# Reading a Binder Interface on Dihydrofolate Reductase

The surface covered here is a patch of helix and loop that mixes greasy side chains, exposed backbone and several acidic residues. It belongs to dihydrofolate reductase from Hyphomicrobiales, an enzyme that makes tetrahydrofolate. The binder is a 73-residue miniprotein. No laboratory binding data enter this document: every structure and every outcome is computed.

Target sequence: MVSSGIDDVIYMFAMSLDGFIAREDGTFDWLDNFPPDDDYDFSGFMASLSGIVMGRATYDVVRREPEWAYAQYPCLVATSRPLDNLPENAEAMAGTPAEMLANLRARGAKGRIWLLGGGDFARQFMDAGMLDAIEIGTIPIILGSGIRAFGGKQADRWLDLAFAKPLANGAVHTQYRVRR

Starting binder, the first reference: GDYYTQISYVAIKDEDGNVLFRAAGVVLKGSRFTPLFAGHADFDKDADEKDFEKAKKDFEKEFEEKLEKYKKR

Folding the sequences together gives this model.
């Protein structure tokens, strides 16, 4: 049984066994080629969401996709640089994690917020005490290099396991609660 | 072949267990790990099966239209 607050901020992503979310150039072909999984309740995760926040580098990567998948959610891109042609329901701002959450809450994000990435942005939320959970799909591949799921220099952090589930496609789905 | 819709309905509750509102999350799944399209809707706390069934049909129609456009790219 997973204990989850109504307004959790959750860093949820897929990574290689050795801890990378993307190749050095930001591509993730290895994930696109990995077979689908019927055991993971992706629609349930999406149902629980009420808003999305991401760093600029993550925005640049996901904006490359042919379709913007997040138009139904208030979305916030953390950046001080101007952004042109922002997708529907997306805004950009600079500020603290608390200010970003306040922006999303004021825009109607009453439930769970997905921190889409990246790892350094997630660390900033964690340092501010504003990250509640980390949810990982560990993919059975070793990449050897790339962009790490957890970036930046920081002290060791202990987490509390909420659940772990092996999936039929060989991935392992885990969730950890962040200690405050 | 392919593509299919996965949908979930949840009740969003406060810490006392009171339903604040209900929501649906929906994805279009295909041949890859990540879904092709996603959707979301909020409902009043008293929404029922008729509301959910209508939403399901609306999402399925939206995804059918999006998939047609996607295949033409």
């Amino acid at each position: 049984m997973v204990s989850s607050g109504i307004d959790d901020v959750i860093y949820m992503f897929a990574m290689s066994l050795d801890g990378f979310i993307a190749r050095e150039d930001g591509t993730f072909d290895w994930l696109d080629n990995f077979p689908p999984d019927d055991d993971y309740d992706f629609s349930g995760f999406m149902a629980s969401l009420s808003g999305i926040v991401m760093g600029r580098a993550t925005y640049d990567v996901v904006r490359r996709e042919p379709e913007w998948a997040y138009a139904q959610y208030p979305c916030l891109v953390a950046t001080s640089r101007p952004l042109d042609n922002l997708p529907e329901n997306a805004e950009a701002m600079a500020g603290t994690p608390a200010e970003m959450l306040a922006n999303l809450r004021a825009r109607g994000a009453k439930g769970r917020i997905w921190l889409l990435g990246g790892g350094d942005f997630a660390r900033q939320f964690m340092d501010a005490g504003m990250l509640d959970a980390i949810e990982i799909g560990t993919i059975p591949i070793i990449l050897g290099s790339g962009i790490r799921a957890f970036g930046g220099k920081q002290a060791d952090r202990w987490l509390d396991l909420a659940f772990a589930k092996p999936l039929a496609n060989g991935a392992v789905h885990t969730q950890y609660r962040v200690r405050r | 072949g392919d593509y299919y819709t996965q949908i979930s309905y949840v009740a969003i509750k406060d810490e006392d267990g009171n339903v604040l509102f209900r929501a649906a999350g929906v994805v279009l799944k295909g041949s890859r790990f990540t879904p092709l399209f996603a959707g979301h809707a909020d409902f009043d706390k008293d929404a029922d099966e008729k509301d959910f069934e209508k939403a399901k049909k609306d999402f399925e129609k939206e995804f059918e239209e999006k998939l047609e456009k996607y295949k033409k790219r």

In the starting model, strand 1 of the binder runs along the target's Ser43: Gln6 and Ser8 hydrogen-bond there, and Val10 packs on Ala47. On strand 3, Pro35 packs on the target's Phe42, and His40 reaches the backbone of Ala47 and Leu49. Each mutant below is compared with the current reference, which changes only when a mutant is predicted to do better.

## Mutant 1

Should Phe33Pro, His40Ile and Lys50Asp go into the affinity-maturation round?

Prediction: No; binding seems heavily undermined, and the reference stays. The model finds no reliable placement for this mutant. In the reference, strand 3's Phe33 packs on the target's Leu31, while His40 hydrogen-bonds to the backbone of Ala47 and Leu49. Lys50, on the helix, has no steady contact. Isoleucine's side chain cannot hydrogen-bond, which may contribute, but the three substitutions are not separated.

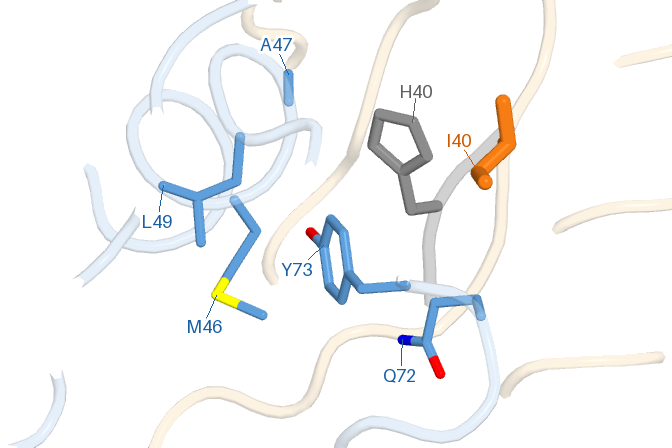
His40Ile laid onto the earlier design's pose, with the old side chain gray, the new one orange and the target's Met46, Ala47, Leu49, Gln72 and Tyr73 blue. The close-ups each come from a single predicted structure, whose polar contacts are dashed; the text counts only contacts that most of the models share.

## Mutant 2

Evaluate Tyr4Lys, Pro35Val and Phe37Arg: better binder, worse binder, or equivalent?

Prediction: Much worse binder; the reference stays. Again no trustworthy pose emerges. Tyr4, on strand 1, only grazes the target's Asp38, Pro35 packs on Phe42, and Phe37 has no steady contact. Lysine's charge should suit Asp38, so the old contacts do not readily explain so large a drop.

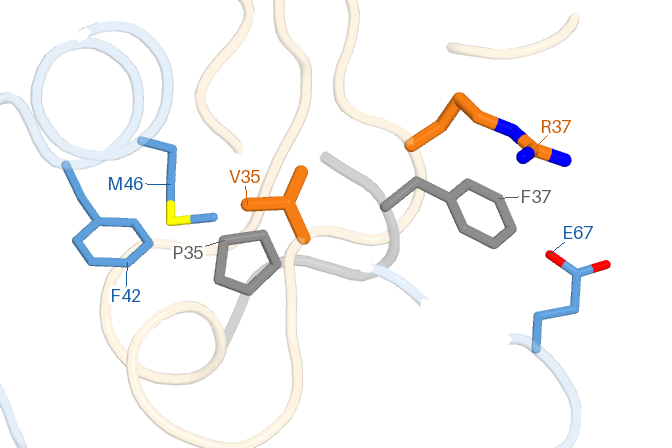
Pro35Val and Phe37Arg near the target's Phe42, Met46 and Glu67.

## Mutant 3

I wonder if you could help me understand the effect of Gln6Ser, Ser8Ala and Ala38Lys on how well the binder recognises the target.

Prediction: Recognition suffers badly, and the reference stays. Gln6 hydrogen-bonds to the target's Ser43 backbone; Ser8 hydrogen-bonds to Asp41, Ser43 and the Gly44 backbone. Ala38, on strand 3, lightly touches Met46, Ala69 and Gln72. The mutant has no dependable pose. A likely factor is that alanine lacks the hydroxyl Ser8 uses, though the other substitutions may matter too.

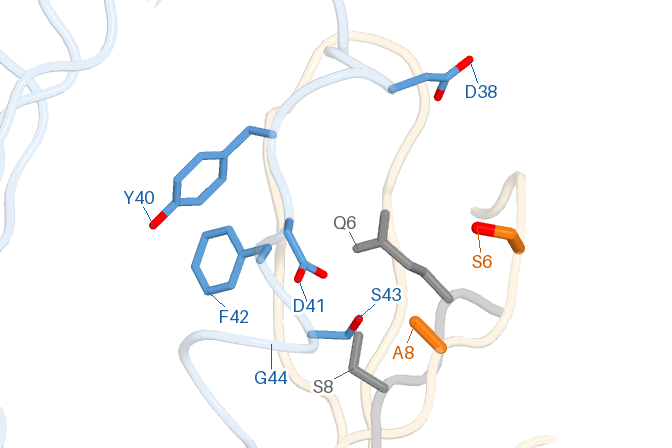
Ser8Ala and Gln6Ser laid onto the earlier design's pose, near the target's Asp38, Tyr40, Asp41, Phe42, Ser43 and Gly44.

## Mutant 4

Does the set Gly25Tyr, Gly30Phe and Pro35Tyr improve binding, or is it a liability?

Prediction: It's a serious liability, and the reference stays. Gly25, on strand 2, skims the target's Ser43 and Ala47; Gly30, in a loop, has no steady contact; Pro35 packs on Phe42. The mutant cannot be placed with confidence. Three bulky aromatics replace smaller residues, so crowding is a plausible cause, but no single substitution can be blamed.

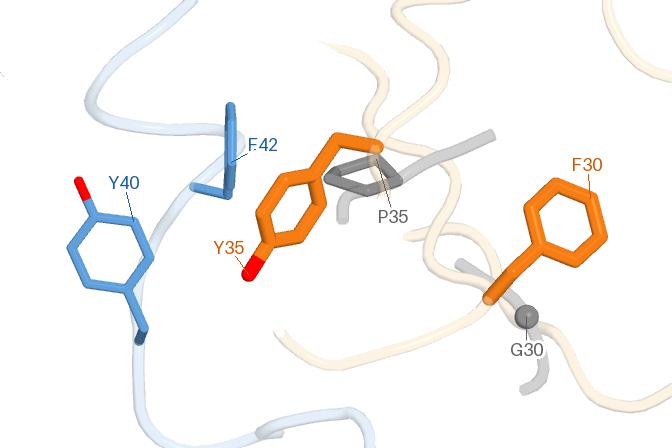
Pro35Tyr and Gly30Phe laid onto the earlier design's pose, near the target's Tyr40 and Phe42.

## Mutant 5

Say whether Lys13Arg, Ala23Leu and Gly39Asn hurt or help the binder's binding to the target.

Prediction: They hurt, by a wide margin; the reference stays. All three positions make only faint contacts: Lys13 with the target's Ile6, Ala23 with Ala47, Gly39 with Gln72. No reliable pose is found for the mutant, and such slight contacts leave the cause open.

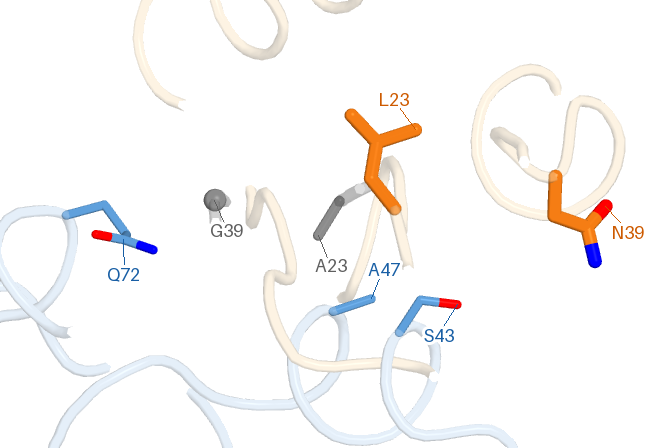
Gly39Asn and Ala23Leu laid onto the earlier design's pose, near the target's Ser43, Ala47 and Gln72.

## Mutant 6

Should Tyr4Lys, Ile7Tyr and Pro35Trp go into the affinity-maturation round?

Prediction: No; binding seems strongly undermined, and the reference stays. Tyr4 and Ile7, both on strand 1, lightly touch the target's Asp38 and Ser43, while Pro35 packs on Phe42. The mutant's placement is unreliable. Tryptophan is far larger than proline and may fit poorly, but the combination hides which substitution matters.

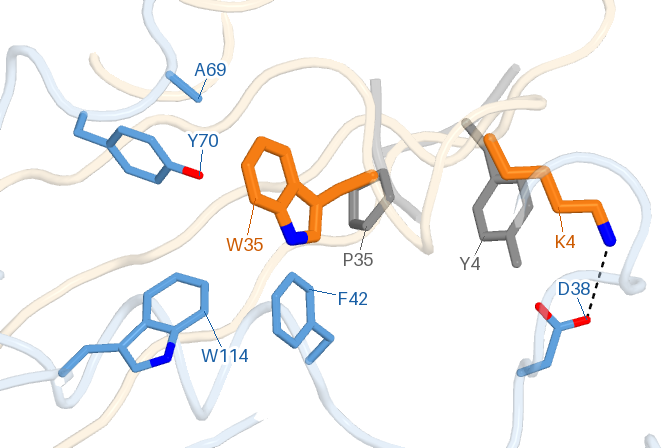
Pro35Trp and Tyr4Lys near the target's Asp38, Phe42, Ala69, Tyr70 and Trp114.

## Mutant 7

Evaluate Ala23Ser, Arg32Phe and Ala38Met: better binder, worse binder, or equivalent?

Prediction: Worse binder; the reference stays. Ser23 still only brushes the target's Ala47. Met38 gains packing on Met46 and Tyr70, and Phe32 packs on Asp32. But Phe32 gives up Arg32's light touch on Glu65, and His40 loses its hydrogen bond to the Ala47 backbone. Removing a positive charge beside two acids may outweigh the added packing.

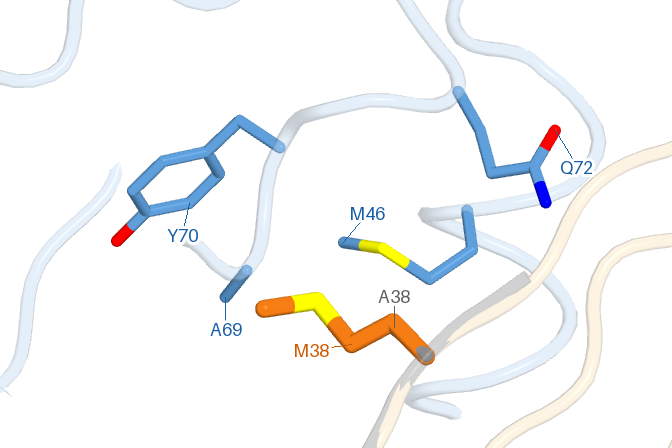
Ala38Met near the target's Met46, Ala69, Tyr70 and Gln72.

## Mutant 8

I wonder if you could help me understand the effect of Ile12Glu, Arg22Lys and Val26Thr on how well the binder recognises the target.

Prediction: Recognition improves, and this mutant becomes the reference, carrying Glu12, Lys22 and Thr26. On strand 2, Lys22 goes from no steady contact to hydrogen bonds with the backbone of the target's Ala47, Ser48 and Leu49. Thr26 packs on Phe42 and hydrogen-bonds to Ser43. On strand 1, Glu12 gives up packing on Ile6. The pose shifts too: Gln6 gains hydrogen bonds to Ser43 as Ser8 loses its own. The added polar contacts plausibly help, though credit cannot be divided.

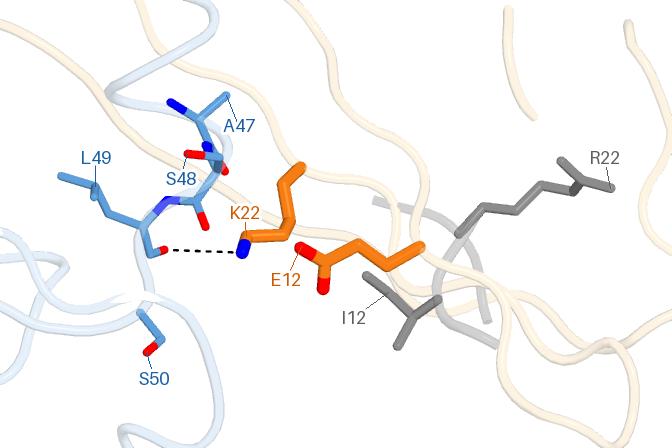
Arg22Lys and Ile12Glu, with the old binder laid onto the new pose, near the target's Ala47, Ser48, Leu49 and Ser50.

## Mutant 9

Does the set Glu12Asp, Ala24Leu and Ala38Ser improve binding, or is it a liability?

Prediction: It's a large liability, and the reference stays. Glu12 barely meets the target's Ser48. Ala24, on strand 2, packs on Met46 and Ala47, and Ala38 packs on Gln72 and Tyr73, with its backbone hydrogen-bonded to Gln72. The mutant has no convincing pose. Leucine's extra size may be awkward beside Met46, but that is not isolated.

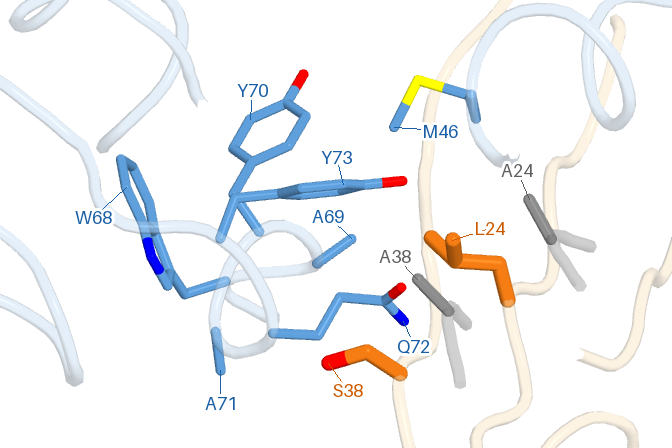
Ala24Leu and Ala38Ser near the target's Met46, Trp68, Ala69, Tyr70, Ala71, Gln72 and Tyr73.

## Mutant 10

Say whether Leu28Phe, Phe33Pro and His40Ile hurt or help the binder's binding to the target.

Prediction: They help, and this mutant becomes the reference, adding Phe28, Pro33 and Ile40. On strand 2, residue 28 moves from the target's Pro36 to Phe42, perhaps favoring an aromatic partner. Pro33 keeps packing on Phe42 but leaves Tyr40. Position 40 has no steady contact before or after, unlike in the starting design. Elsewhere, Tyr4 gains packing on Pro36 and a hydrogen bond to Asp38, and Arg32 gains a salt bridge with Glu65, while Lys22 loses its hydrogen bond to the Ser48 backbone.

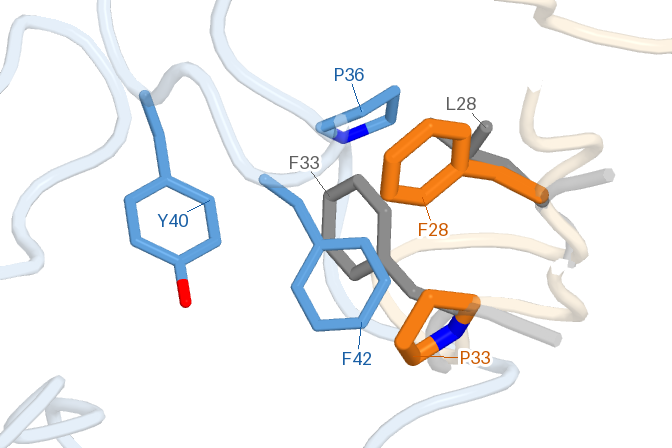
Phe33Pro and Leu28Phe near the target's Pro36, Tyr40 and Phe42.

## Mutant 11

Should Gln6Asn, Ser8Leu and Pro33Thr go into the affinity-maturation round?

Prediction: No; binding seems greatly undermined, and the reference stays. Asn6 keeps hydrogen bonds to the target's Phe42 and Ser43 but loses the one to the Tyr40 backbone. Leu8 packs on Asp41 and Ser43, without Ser8's hydrogen bonds to Asp41 and the Gly44 backbone. Thr33 leaves Phe42 for Met12, Phe13 and Ala14 as the pose shifts. Leucine's nonpolar side chain probably suits this polar stretch poorly.

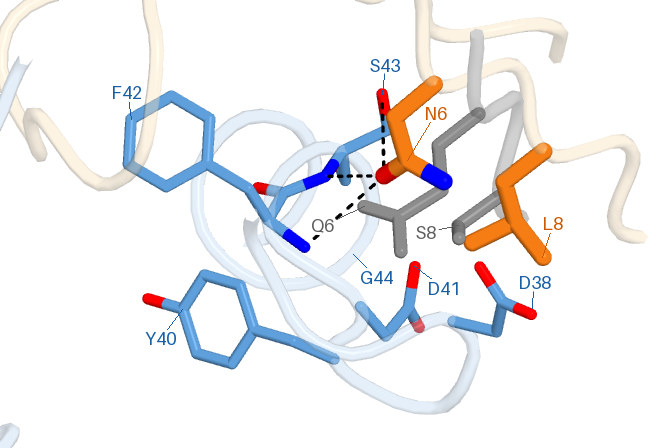
Gln6Asn and Ser8Leu near the target's Asp38, Tyr40, Asp41, Phe42, Ser43 and Gly44.

## Mutant 12

Evaluate Lys22Arg, Ala23Phe and Ala24Val: better binder, worse binder, or equivalent?

Prediction: Much worse binder; the reference stays. Arg22 keeps its hydrogen bond to the target's Leu49 backbone but swaps the one to Ala47 for packing. Phe23 loses a faint touch on Ala47, and Val24 adds packing on Ser43. These modest changes do not account for the size of the drop.

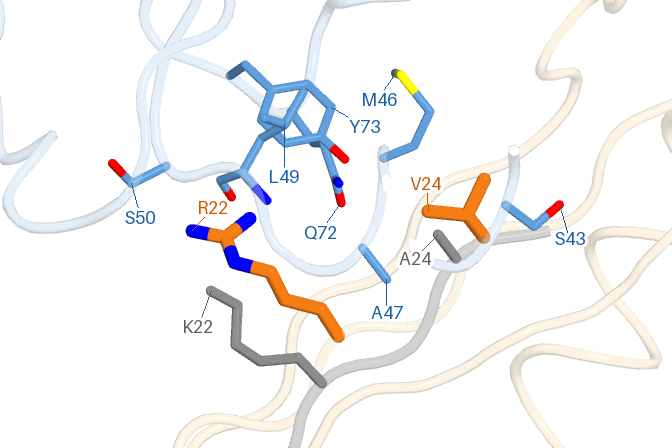
Ala24Val and Lys22Arg near the target's Ser43, Met46, Ala47, Leu49, Ser50, Gln72 and Tyr73.

## Mutant 13

I wonder if you could help me understand the effect of Tyr4Val, Val10Leu and Lys29Leu on how well the binder recognises the target.

Prediction: Recognition suffers, and the reference stays. Val4 still packs on the target's Pro36 but loses the hydrogen bond to Asp38. Leu29, on strand 2, still packs on Asp32 but loses the salt bridge. Leu10 keeps Val10's packing on Ala47 and Ser48. Losing polar partners for two acids is the likeliest reason.

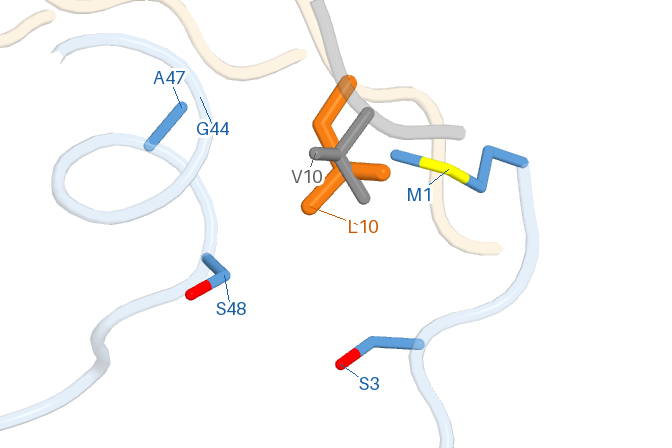
Val10Leu near the target's Met1, Ser3, Gly44, Ala47 and Ser48.

## Mutant 14

Does the set Ser8Phe, Ala23Glu and Phe37Met improve binding, or is it a liability?

Prediction: It's a severe liability, and the reference stays. Ser8 hydrogen-bonds to the target's Asp41 and the Gly44 backbone; Ala23 grazes Ala47; Phe37 has no steady contact. No pose can be trusted for the mutant. Phenylalanine is bulky and cannot replace serine's hydrogen bonds, which may be part of the trouble.

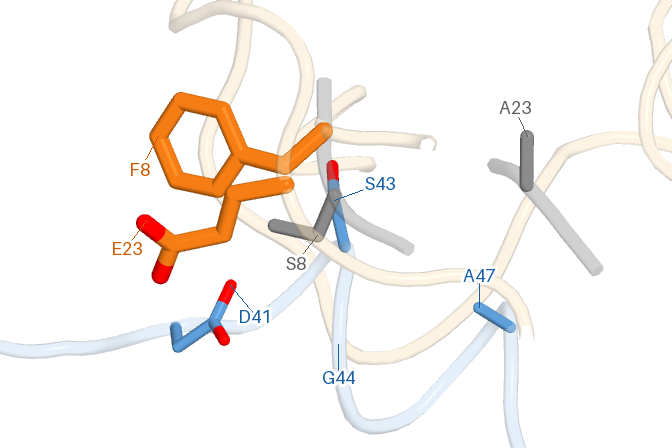
Ser8Phe and Ala23Glu laid onto the earlier design's pose, near the target's Asp41, Ser43, Gly44 and Ala47.

## Mutant 15

Say whether Tyr4Met, Lys22Glu and Phe37Pro hurt or help the binder's binding to the target.

Prediction: They hurt severely; the reference stays. Tyr4 packs on the target's Pro36 and hydrogen-bonds to Asp38, and Lys22 hydrogen-bonds to the backbone of Ala47 and Leu49. Phe37 makes no steady contact. The mutant lacks a reliable pose. Glutamate reverses lysine's charge, a plausible but unisolated cause.

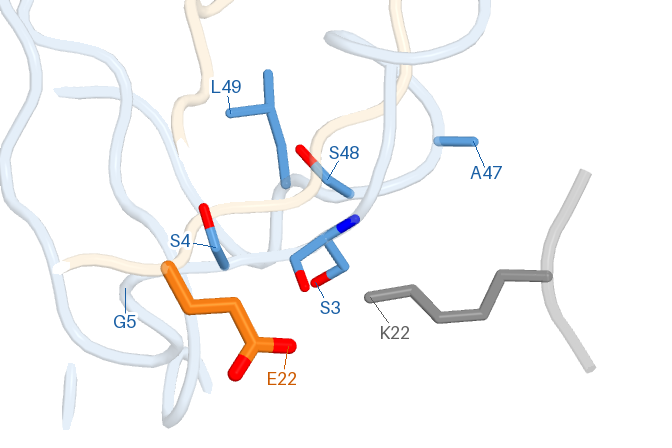
Lys22Glu laid onto the earlier design's pose, near the target's Ser3, Ser4, Gly5, Ala47, Ser48 and Leu49.

## Mutant 16

Should Ala24Ser, Thr26Ile and Ser31Arg go into the affinity-maturation round?

Prediction: No; binding seems profoundly undermined, and the reference stays. Ser24 keeps its neighbors and adds the target's Ser43. Ile26 gains packing on Ser43 and Met46 but loses Thr26's hydrogen bond to Ser43. In the loop, Arg31 gains a hydrogen bond to His173 but loses those from Ser31's side chain to the backbone of Phe34 and Pro35. Arg32 also loses its salt bridge with Glu65. The lost polar contacts may outweigh the gains.

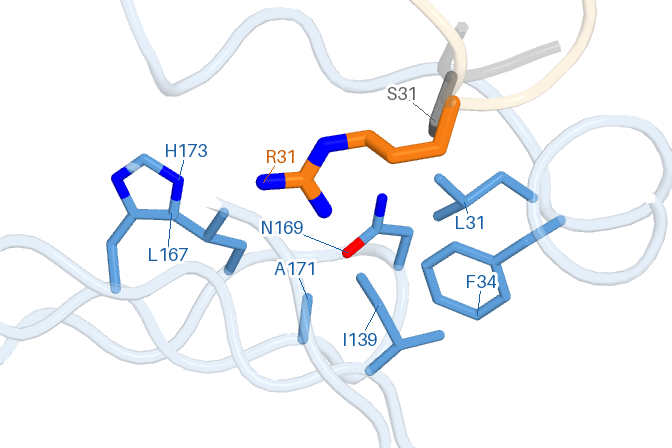
Ser31Arg near the target's Leu31, Phe34, Ile139, Leu167, Asn169, Ala171 and His173.

## The Best Design

The tenth mutant remains the reference. It carries Ile12Glu, Arg22Lys, Val26Thr, Leu28Phe, Phe33Pro and His40Ile, and is predicted to bind far better than the start.

Best binder: GDYYTQISYVAEKDEDGNVLFKAAGTVFKGSRPTPLFAGIADFDKDADEKDFEKAKKDFEKEFEEKLEKYKKR

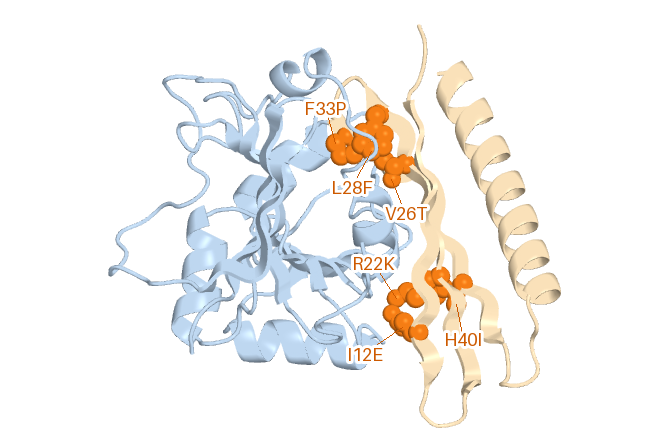
The whole final complex, with the target pale blue, the binder pale orange and the side chains that differ from the start shown as orange spheres.

## What This Target Wants from a Binder

Every mutant combines three substitutions, so these lessons are leanings, not proofs.

Around the target's Asp41, Ser43 and Gly44, the predictions favor small or polar hydrogen-bonding side chains: Gln6, Ser8 and Thr26. Every replacement tried at 6 and 8 sits in a losing mutant, as does Thr26Ile. Lys22 suits the exposed backbone at Ala47 and Leu49; arginine and glutamate there both appear in losing sets.

Around Phe42, the favored surface is Phe28, Pro33 and Pro35. Valine, tyrosine and tryptophan at 35 all fall in failing combinations. Small Ala24 packs beside Met46 and Ala47, and none of its replacements appears in a better mutant.

For the acids, the model favors Tyr4 at Asp38, Lys29 at Asp32, and Arg32 at Asp32 and Glu65. Ser31 serves the backbone of Phe34 and Pro35.

What to avoid, on these predictions, is trading hydrogen bonds or positive charge for grease, or adding bulk at small, close-packed positions. Context matters as well: Phe33Pro and His40Ile appear in both a losing and a winning mutant.